# Substitutions in a nanobody against a VapC family toxin

The target was a VapC family toxin from a type II toxin-antitoxin system of Actinomycetota.

Target sequence: MSLLLDTATLIWATADPSRLSPAAAAALDGADDLFVSAASAWEVATKHRLGRLPTVGRLIERWDTELERFDLGQLDIAHRHTIRAGAIDVPHHDPFDRIIAAQAEIEDMTLVANDRAFDLFPVRRLW

The binder was a 116-residue nanobody, numbered here sequentially along its chain.

Starting sequence: EVQLVESGGGLVQAGGSLRLFCAASGFTFDDVLSAWLRQAPGKRREWVALIWSDGSTYYADSVKDRFTISRDNAKNTVSLQMNSLKPEDTAIYFCARRFAFTPLLWGQGTQVTVSS

This is the structural model for those sequences.
């Protein structure tokens, strides 16, 4: 089973795994492949620069090393992902979330995310 | 054929209350994720309240503690009780449903206008 982490799940899995639900923690332990979107890299870097995520500096500075340490694959954003993210007729407007949801749909991955509003998208969500 | 028909909209004074109803044909609400969405003048359509098939609910921060979504399985309706209404709640309100992984389906909407 291939899993795609949303940004909050990435932050919790790398910095404070006690915030993961038991089901999310078990799924992260048992998955064949774990992925993090380039959209999450963009989100973390953007929000950190704006002063909204002050504790993610190490993650940003050591991105490749940290993802490797947690056995997280890096999922690039392709044109088909961004076109789908722009086109999905769902009333949820966060551009990072829309790209992540579109990637989960297109790549047939289960999204690990606490935010239940993701259920508006045509994706499987685990929490 | 699958249809969603909203009703109960109208003009109400700030601080007042209004209850919206959504009737479904061609499916039953107990098998789907249902939602109320709204589109204020000049803004994008946004979700405001969700109800899952198991009866659990979830609200946007802007309406939490003022709005209540509920489902009546016997009448096959979903409703939205809106209390403590504010002028910024003025919008066209849409009932929506998600069946499995199919596209979100929504109705024609009902106008709610909150005067100051």

The site on the toxin comprised a short helical stretch from Arg116 to Leu120, the loop following it through Arg124, and a second loop around Pro91. All structures and outcomes came from computational prediction and may not reflect real binding. Each design was built on and compared with the best one so far, called the parent.

## F101L

The binder's Phe101, in CDR3, lay against the target's Pro122, Val123 and Arg124. Replacing it with leucine increased predicted affinity, and this design became the parent. Leu101 touched the same residues, so the contacts did not explain the gain, though the aromatic ring was evidently dispensable.

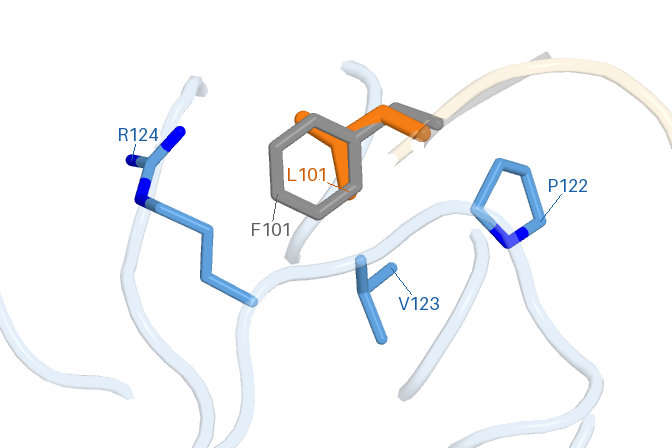
F101L beside target Pro122, Val123 and Arg124, with the old side chain gray, the new one orange and target residues blue. In every panel, a dashed line is a polar contact in that particular model; only those that persist from model to model count as bonds in the text.

## L50I/W52F/A100G/L101A

In CDR2, Leu50 rested on the target's Leu120, while Trp52 contacted Arg116 and hydrogen-bonded to Asp119. In CDR3, Ala100 had no steady partner and Leu101 covered Pro122 through Arg124. With these substitutions installed, the nanobody was predicted to be a superior binder, and all were carried forward.

The pose shifted. Ile50 reached the target's Pro91 as well as Leu120, and Phe52 lay against Arg116, Ala117 and Leu120. Gly100 formed a backbone-to-backbone hydrogen bond with Val123, now the only partner of Ala101. In the binder's framework, Trp47 gained Val90 and a hydrogen bond to the Asp89 backbone, while Leu37, Arg44 and Arg45 lost contacts around Pro91 and His93. Smaller CDR3 side chains may have let the backbones meet, although no substitution could be credited alone.

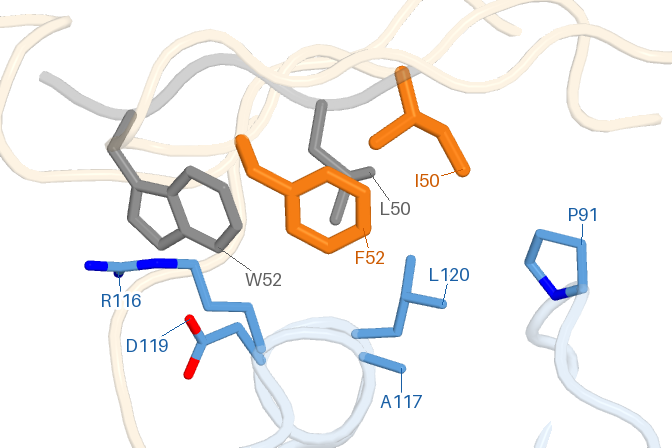
W52F and L50I with target Pro91, Arg116, Ala117, Asp119 and Leu120.

## V32G/T57L/Y58Q

The binder's Val32, in CDR1, and Thr57 and Tyr58, in CDR2, had no steady target contacts in the parent. Changing them together seemed to help modelled binding, and this design became the parent. Gly32 and Leu57 still lacked steady partners, but Gln58 hydrogen-bonded to the backbone of the target's Pro91. That bond was a plausible, though unisolated, source of the gain.

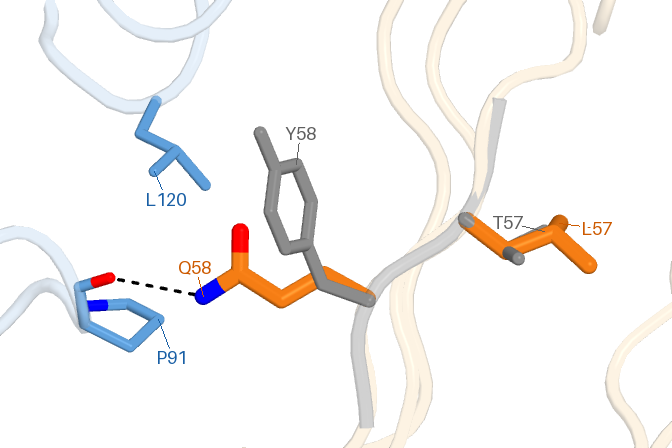
Y58Q and T57L near target Pro91 and Leu120.

## S56Q/R98V/A101Y

The binder's Ser56 hydrogen-bonded to Arg116, and Ala101 touched Val123. Its Arg98 bonded to the Leu120 backbone and lay along Phe121 and Pro122. Predicted affinity fell sharply, and the parent was kept. The variant could not be placed reliably on the toxin. Valine cannot supply arginine's side-chain hydrogen bond, but the other substitutions could also have contributed.

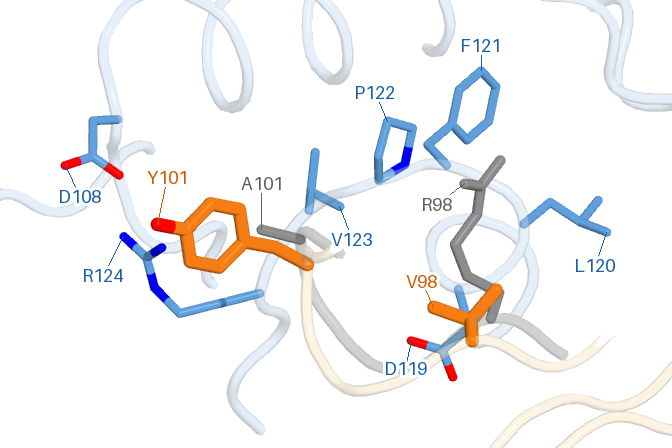
A101Y and R98V laid onto the parent's pose, near target Asp119 through Arg124.

## L33G/I50A/S56N/T102I

The binder's Leu33 and Ile50 both pressed on Leu120, Ser56 bonded to Arg116, and Thr102 grazed Pro122. The resulting design was expected to be a far inferior binder and was dropped. No dependable pose emerged. Trimming both aliphatic side chains probably removed much of the hydrophobic cover over the target's Leu120.

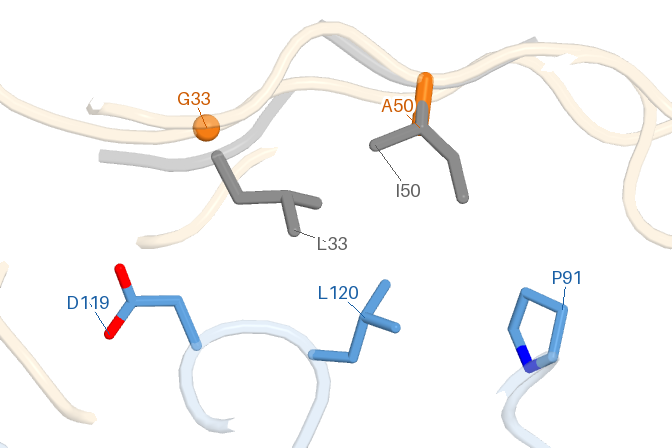
I50A and L33G laid onto the parent's pose, with target Pro91, Asp119 and Leu120.

## R98L

Here only the binder's Arg98 changed, the residue that bonded to the Leu120 backbone and lined Phe121 and Pro122. Leucine seemed to hurt modelled binding badly and was not kept. The complex had no well-defined arrangement. Leucine offers hydrophobic surface but lacks arginine's reach, charge and hydrogen-bond donors, suggesting that packing alone was insufficient here.

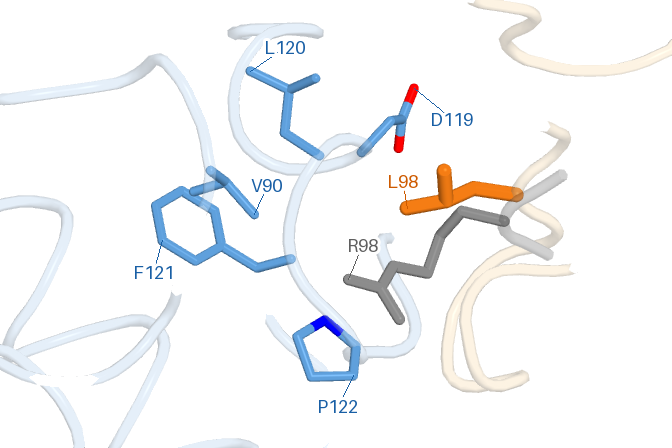
R98L with target Val90 and Asp119 through Pro122.

## D54T

The binder's Asp54, in CDR2, only brushed the target's Arg116. Threonine greatly decreased predicted affinity, so the parent stayed. Thr54 settled against Arg116, while the binder's Phe52 lost its contact with that residue. The aspartate may have offered a favorable negative charge near the arginine despite barely meeting it.

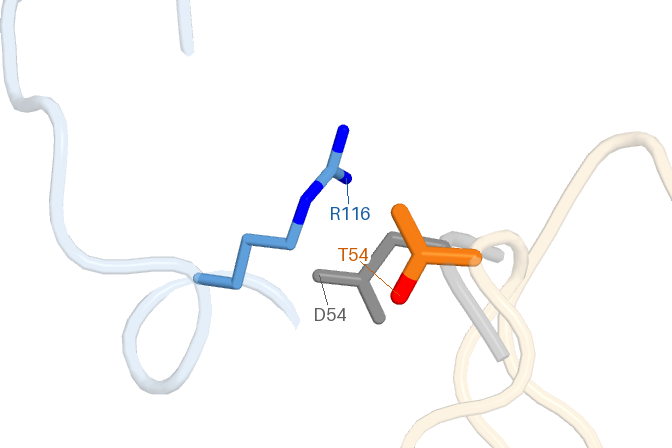
D54T beside target Arg116.

## D54F

The same Asp54, at the edge of the target's Arg116, became phenylalanine. This design was predicted to be a much poorer binder and was set aside. Again the new residue contacted Arg116 and Phe52 no longer did. Similar results from a small polar residue and a large aromatic pointed to the lost charge or the disturbed Phe52 contact, rather than size.

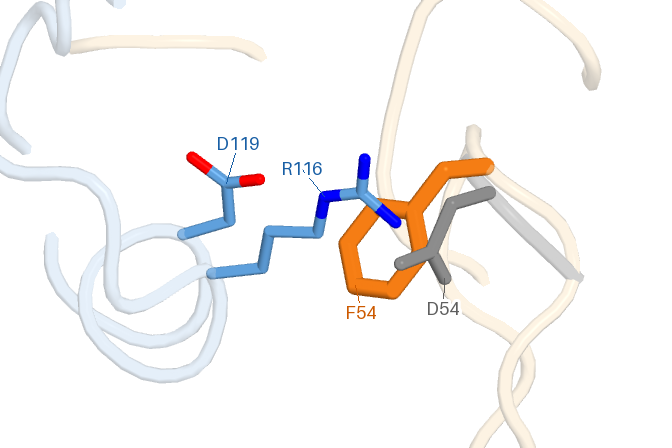
D54F with target Arg116 and Asp119.

## F52Q/S56A/R98L

The binder's Phe52 lay on Arg116 and Leu120, Ser56 bonded to Arg116, and Arg98 held the Leu120 backbone. The combination appeared very damaging to predicted binding and was discarded. It gave no trustworthy pose. Since R98L had done this alone, little could be learned about the other substitutions.

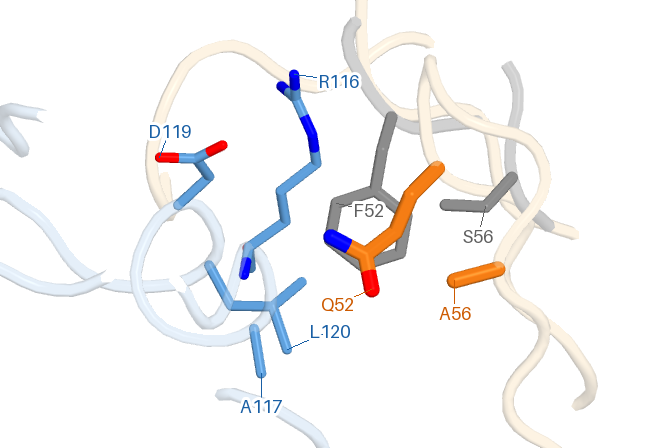
F52Q and S56A with target Arg116, Ala117, Asp119 and Leu120.

## I50M/G100Y/A101M

The binder's Ile50 touched Leu120, while Gly100 and Ala101 met Val123 through backbone bonding and packing, respectively. Computed affinity dropped steeply, and the parent remained.

Met50 contacted Ala117 and Leu120, Met101 reached Pro122 and Val123, and Tyr100 merely skimmed Arg124, without the backbone bond. The pose shifted, restoring framework contacts with the target's Pro91 and His93, but Trp47 lost Asp89 and Val90, and Phe52 lost Leu120. The added bulk probably prevented the parent's close fit.

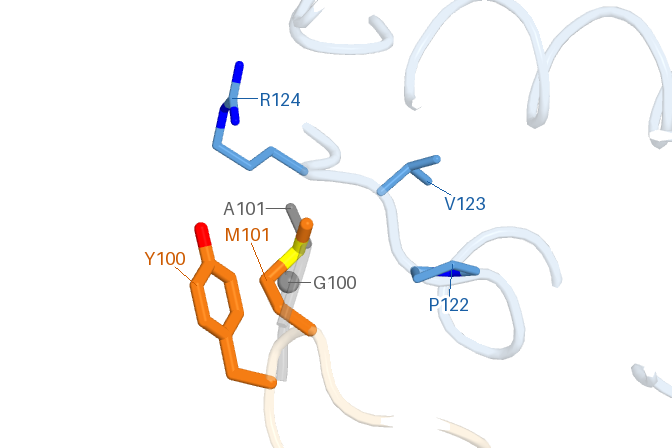
A101M and G100Y with target Pro122, Val123 and Arg124.

## I50L/Q58Y/G100A/A101G

In the parent, Ile50 contacted Leu120, Gln58 bonded to the Pro91 backbone, and Gly100 and Ala101 engaged Val123. With these replaced, the nanobody was expected to bind far less well, and the design was dropped. Its placement was uncertain. Tyrosine may have forfeited the Pro91 bond, and even alanine might have hindered a backbone shape open to glycine.

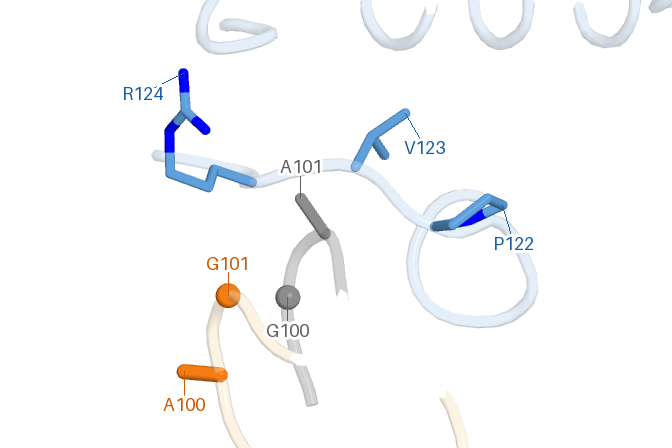
G100A and A101G laid onto the parent's pose, with target Pro122, Val123 and Arg124.

## G32P/I50L/Q58Y/A101P

The binder's Gly32 had no steady partner, while Ile50, Gln58 and Ala101 met Leu120, Pro91 and Val123, respectively. These substitutions seemed to harm modelled binding severely and were not retained.

Pro32 stayed clear of the target, Leu50 kept Leu120, and Pro101 touched Val123 and Arg124. Tyr58 rested on Pro91 without hydrogen bonding, and Gly100 lost its bond to Val123, perhaps because the neighboring proline constrained the loop. Extra packing, including Ser56 against the target's Arg116, apparently did not replace those bonds.

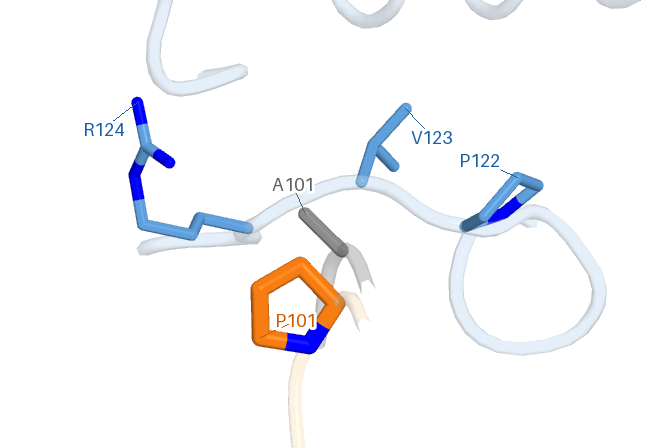
A101P with target Pro122, Val123 and Arg124.

## L33Y/I50L/F52Y/G100L

The binder's Leu33, Ile50 and Phe52 surrounded Leu120, with Phe52 also on Arg116, and Gly100 paired with the Val123 backbone. Predicted affinity was greatly reduced, leaving the parent in place. No reliable complex was obtained. Crowding around Leu120 or the loss of glycine could each have been responsible.

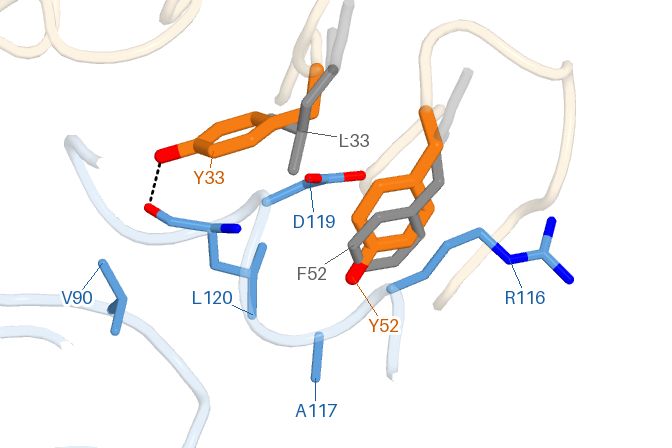
F52Y and L33Y with target Val90, Arg116, Ala117, Asp119 and Leu120.

## G32V/G100D/A101Y

The binder's Gly32 made no lasting contact, whereas Gly100 and Ala101 sat against Val123. The variant was modelled as a far weaker binder and was not kept. Its pose was unresolved, possibly because aspartate and tyrosine obstructed the close approach of CDR3.

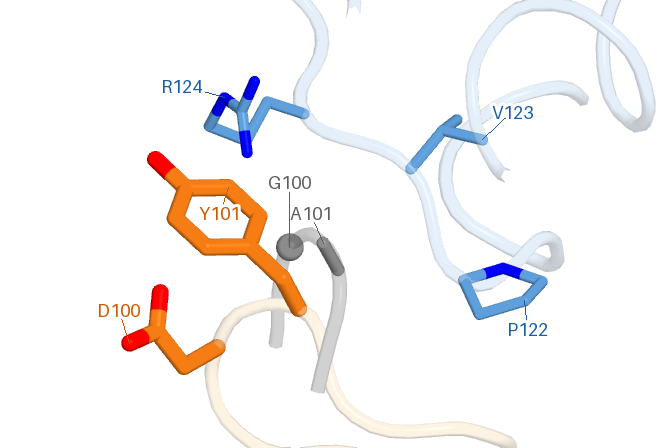
A101Y and G100D with target Pro122, Val123 and Arg124.

## L33S/F52S/R98M/G100D

The binder's Leu33 and Phe52 covered Leu120, while Arg98 and Gly100 bonded to the backbones of Leu120 and Val123. Changing them looked strongly detrimental to predicted binding, and the parent stood. No convincing pose was found. The serines would have removed hydrophobic cover and methionine a hydrogen bond, so several causes were plausible.

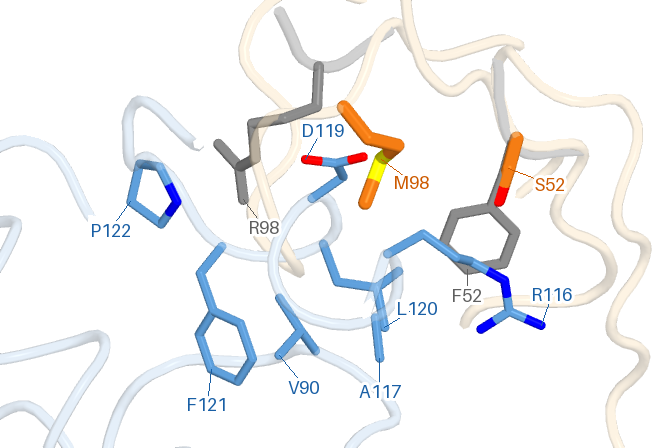
R98M and F52S laid onto the parent's pose, near target Arg116 and Leu120 through Pro122.

## F52W/R98H/T102V

The binder's Phe52 contacted Arg116 and Leu120, Arg98 bonded to the Leu120 backbone, and Thr102 lightly touched Pro122. Expected affinity decreased greatly, and the design was dropped. It could not be positioned with confidence. Tryptophan had been accommodated in the starting design, making the short reach of histidine a likelier, though unproven, cause.

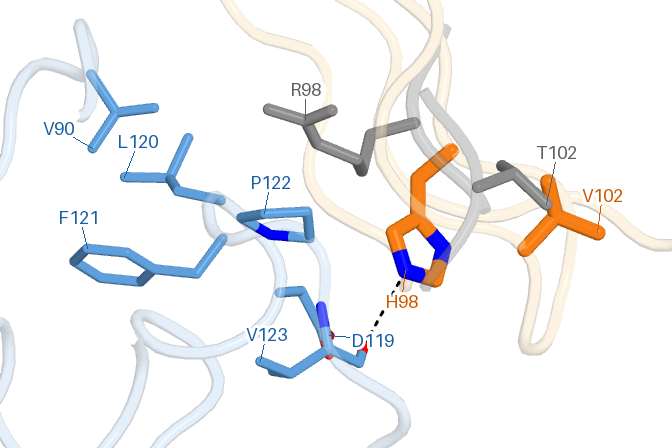
R98H and T102V with target Val90 and Asp119 through Val123.

## D54W/S56W/A101I

The binder's Asp54 and Ser56 flanked Arg116, and Ala101 touched Val123. With these substitutions, the nanobody was predicted to be markedly inferior, and they were not adopted. No dependable pose resulted. The tryptophans removed both a negative charge and the serine hydroxyl, and may have crowded the target's Arg116.

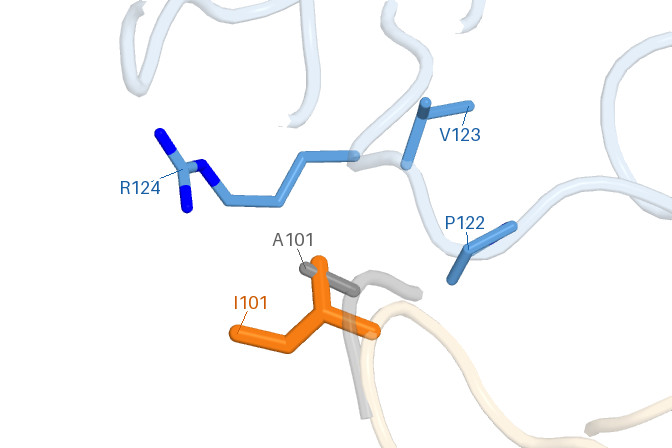
A101I with target Pro122, Val123 and Arg124.

## V32G/L50I/W52F/T57L/Y58Q/A100G/F101A relative to the start

The third design was the best overall, with a confidently modelled interface and far better predicted binding than the starting nanobody.

Final sequence: EVQLVESGGGLVQAGGSLRLFCAASGFTFDDGLSAWLRQAPGKRREWVAIIFSDGSLQYADSVKDRFTISRDNAKNTVSLQMNSLKPEDTAIYFCARRFGATPLLWGQGTQVTVSS

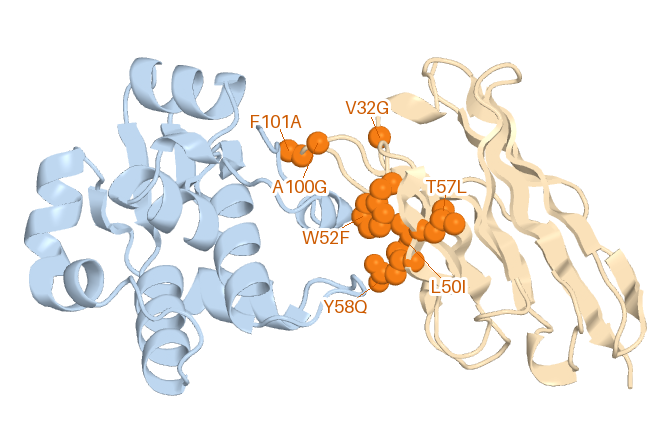
The whole final complex, with the target pale blue, the binder pale orange and side chains differing from the start as orange spheres.

The predictions favored a hydrophobic cluster of binder Leu33, Ile50 and Phe52 over the target's Leu120, surrounded by hydrogen bonds to target backbone. Those bonds came from Trp47 to Asp89, Gln58 to Pro91, Arg98 to Leu120 and Gly100 to Val123. Beside the target's Arg116, they favored acidic Asp54 and small, polar Ser56, and against Val123 a compact residue at binder position 101.

The clearest things to avoid, supported by single substitutions, were trading Arg98 for a hydrophobic residue or Asp54 for a neutral one. Combined substitutions also argued, less directly, against stripping the cover from Leu120, adding a side chain at position 100, or exchanging backbone hydrogen bonds for more packing.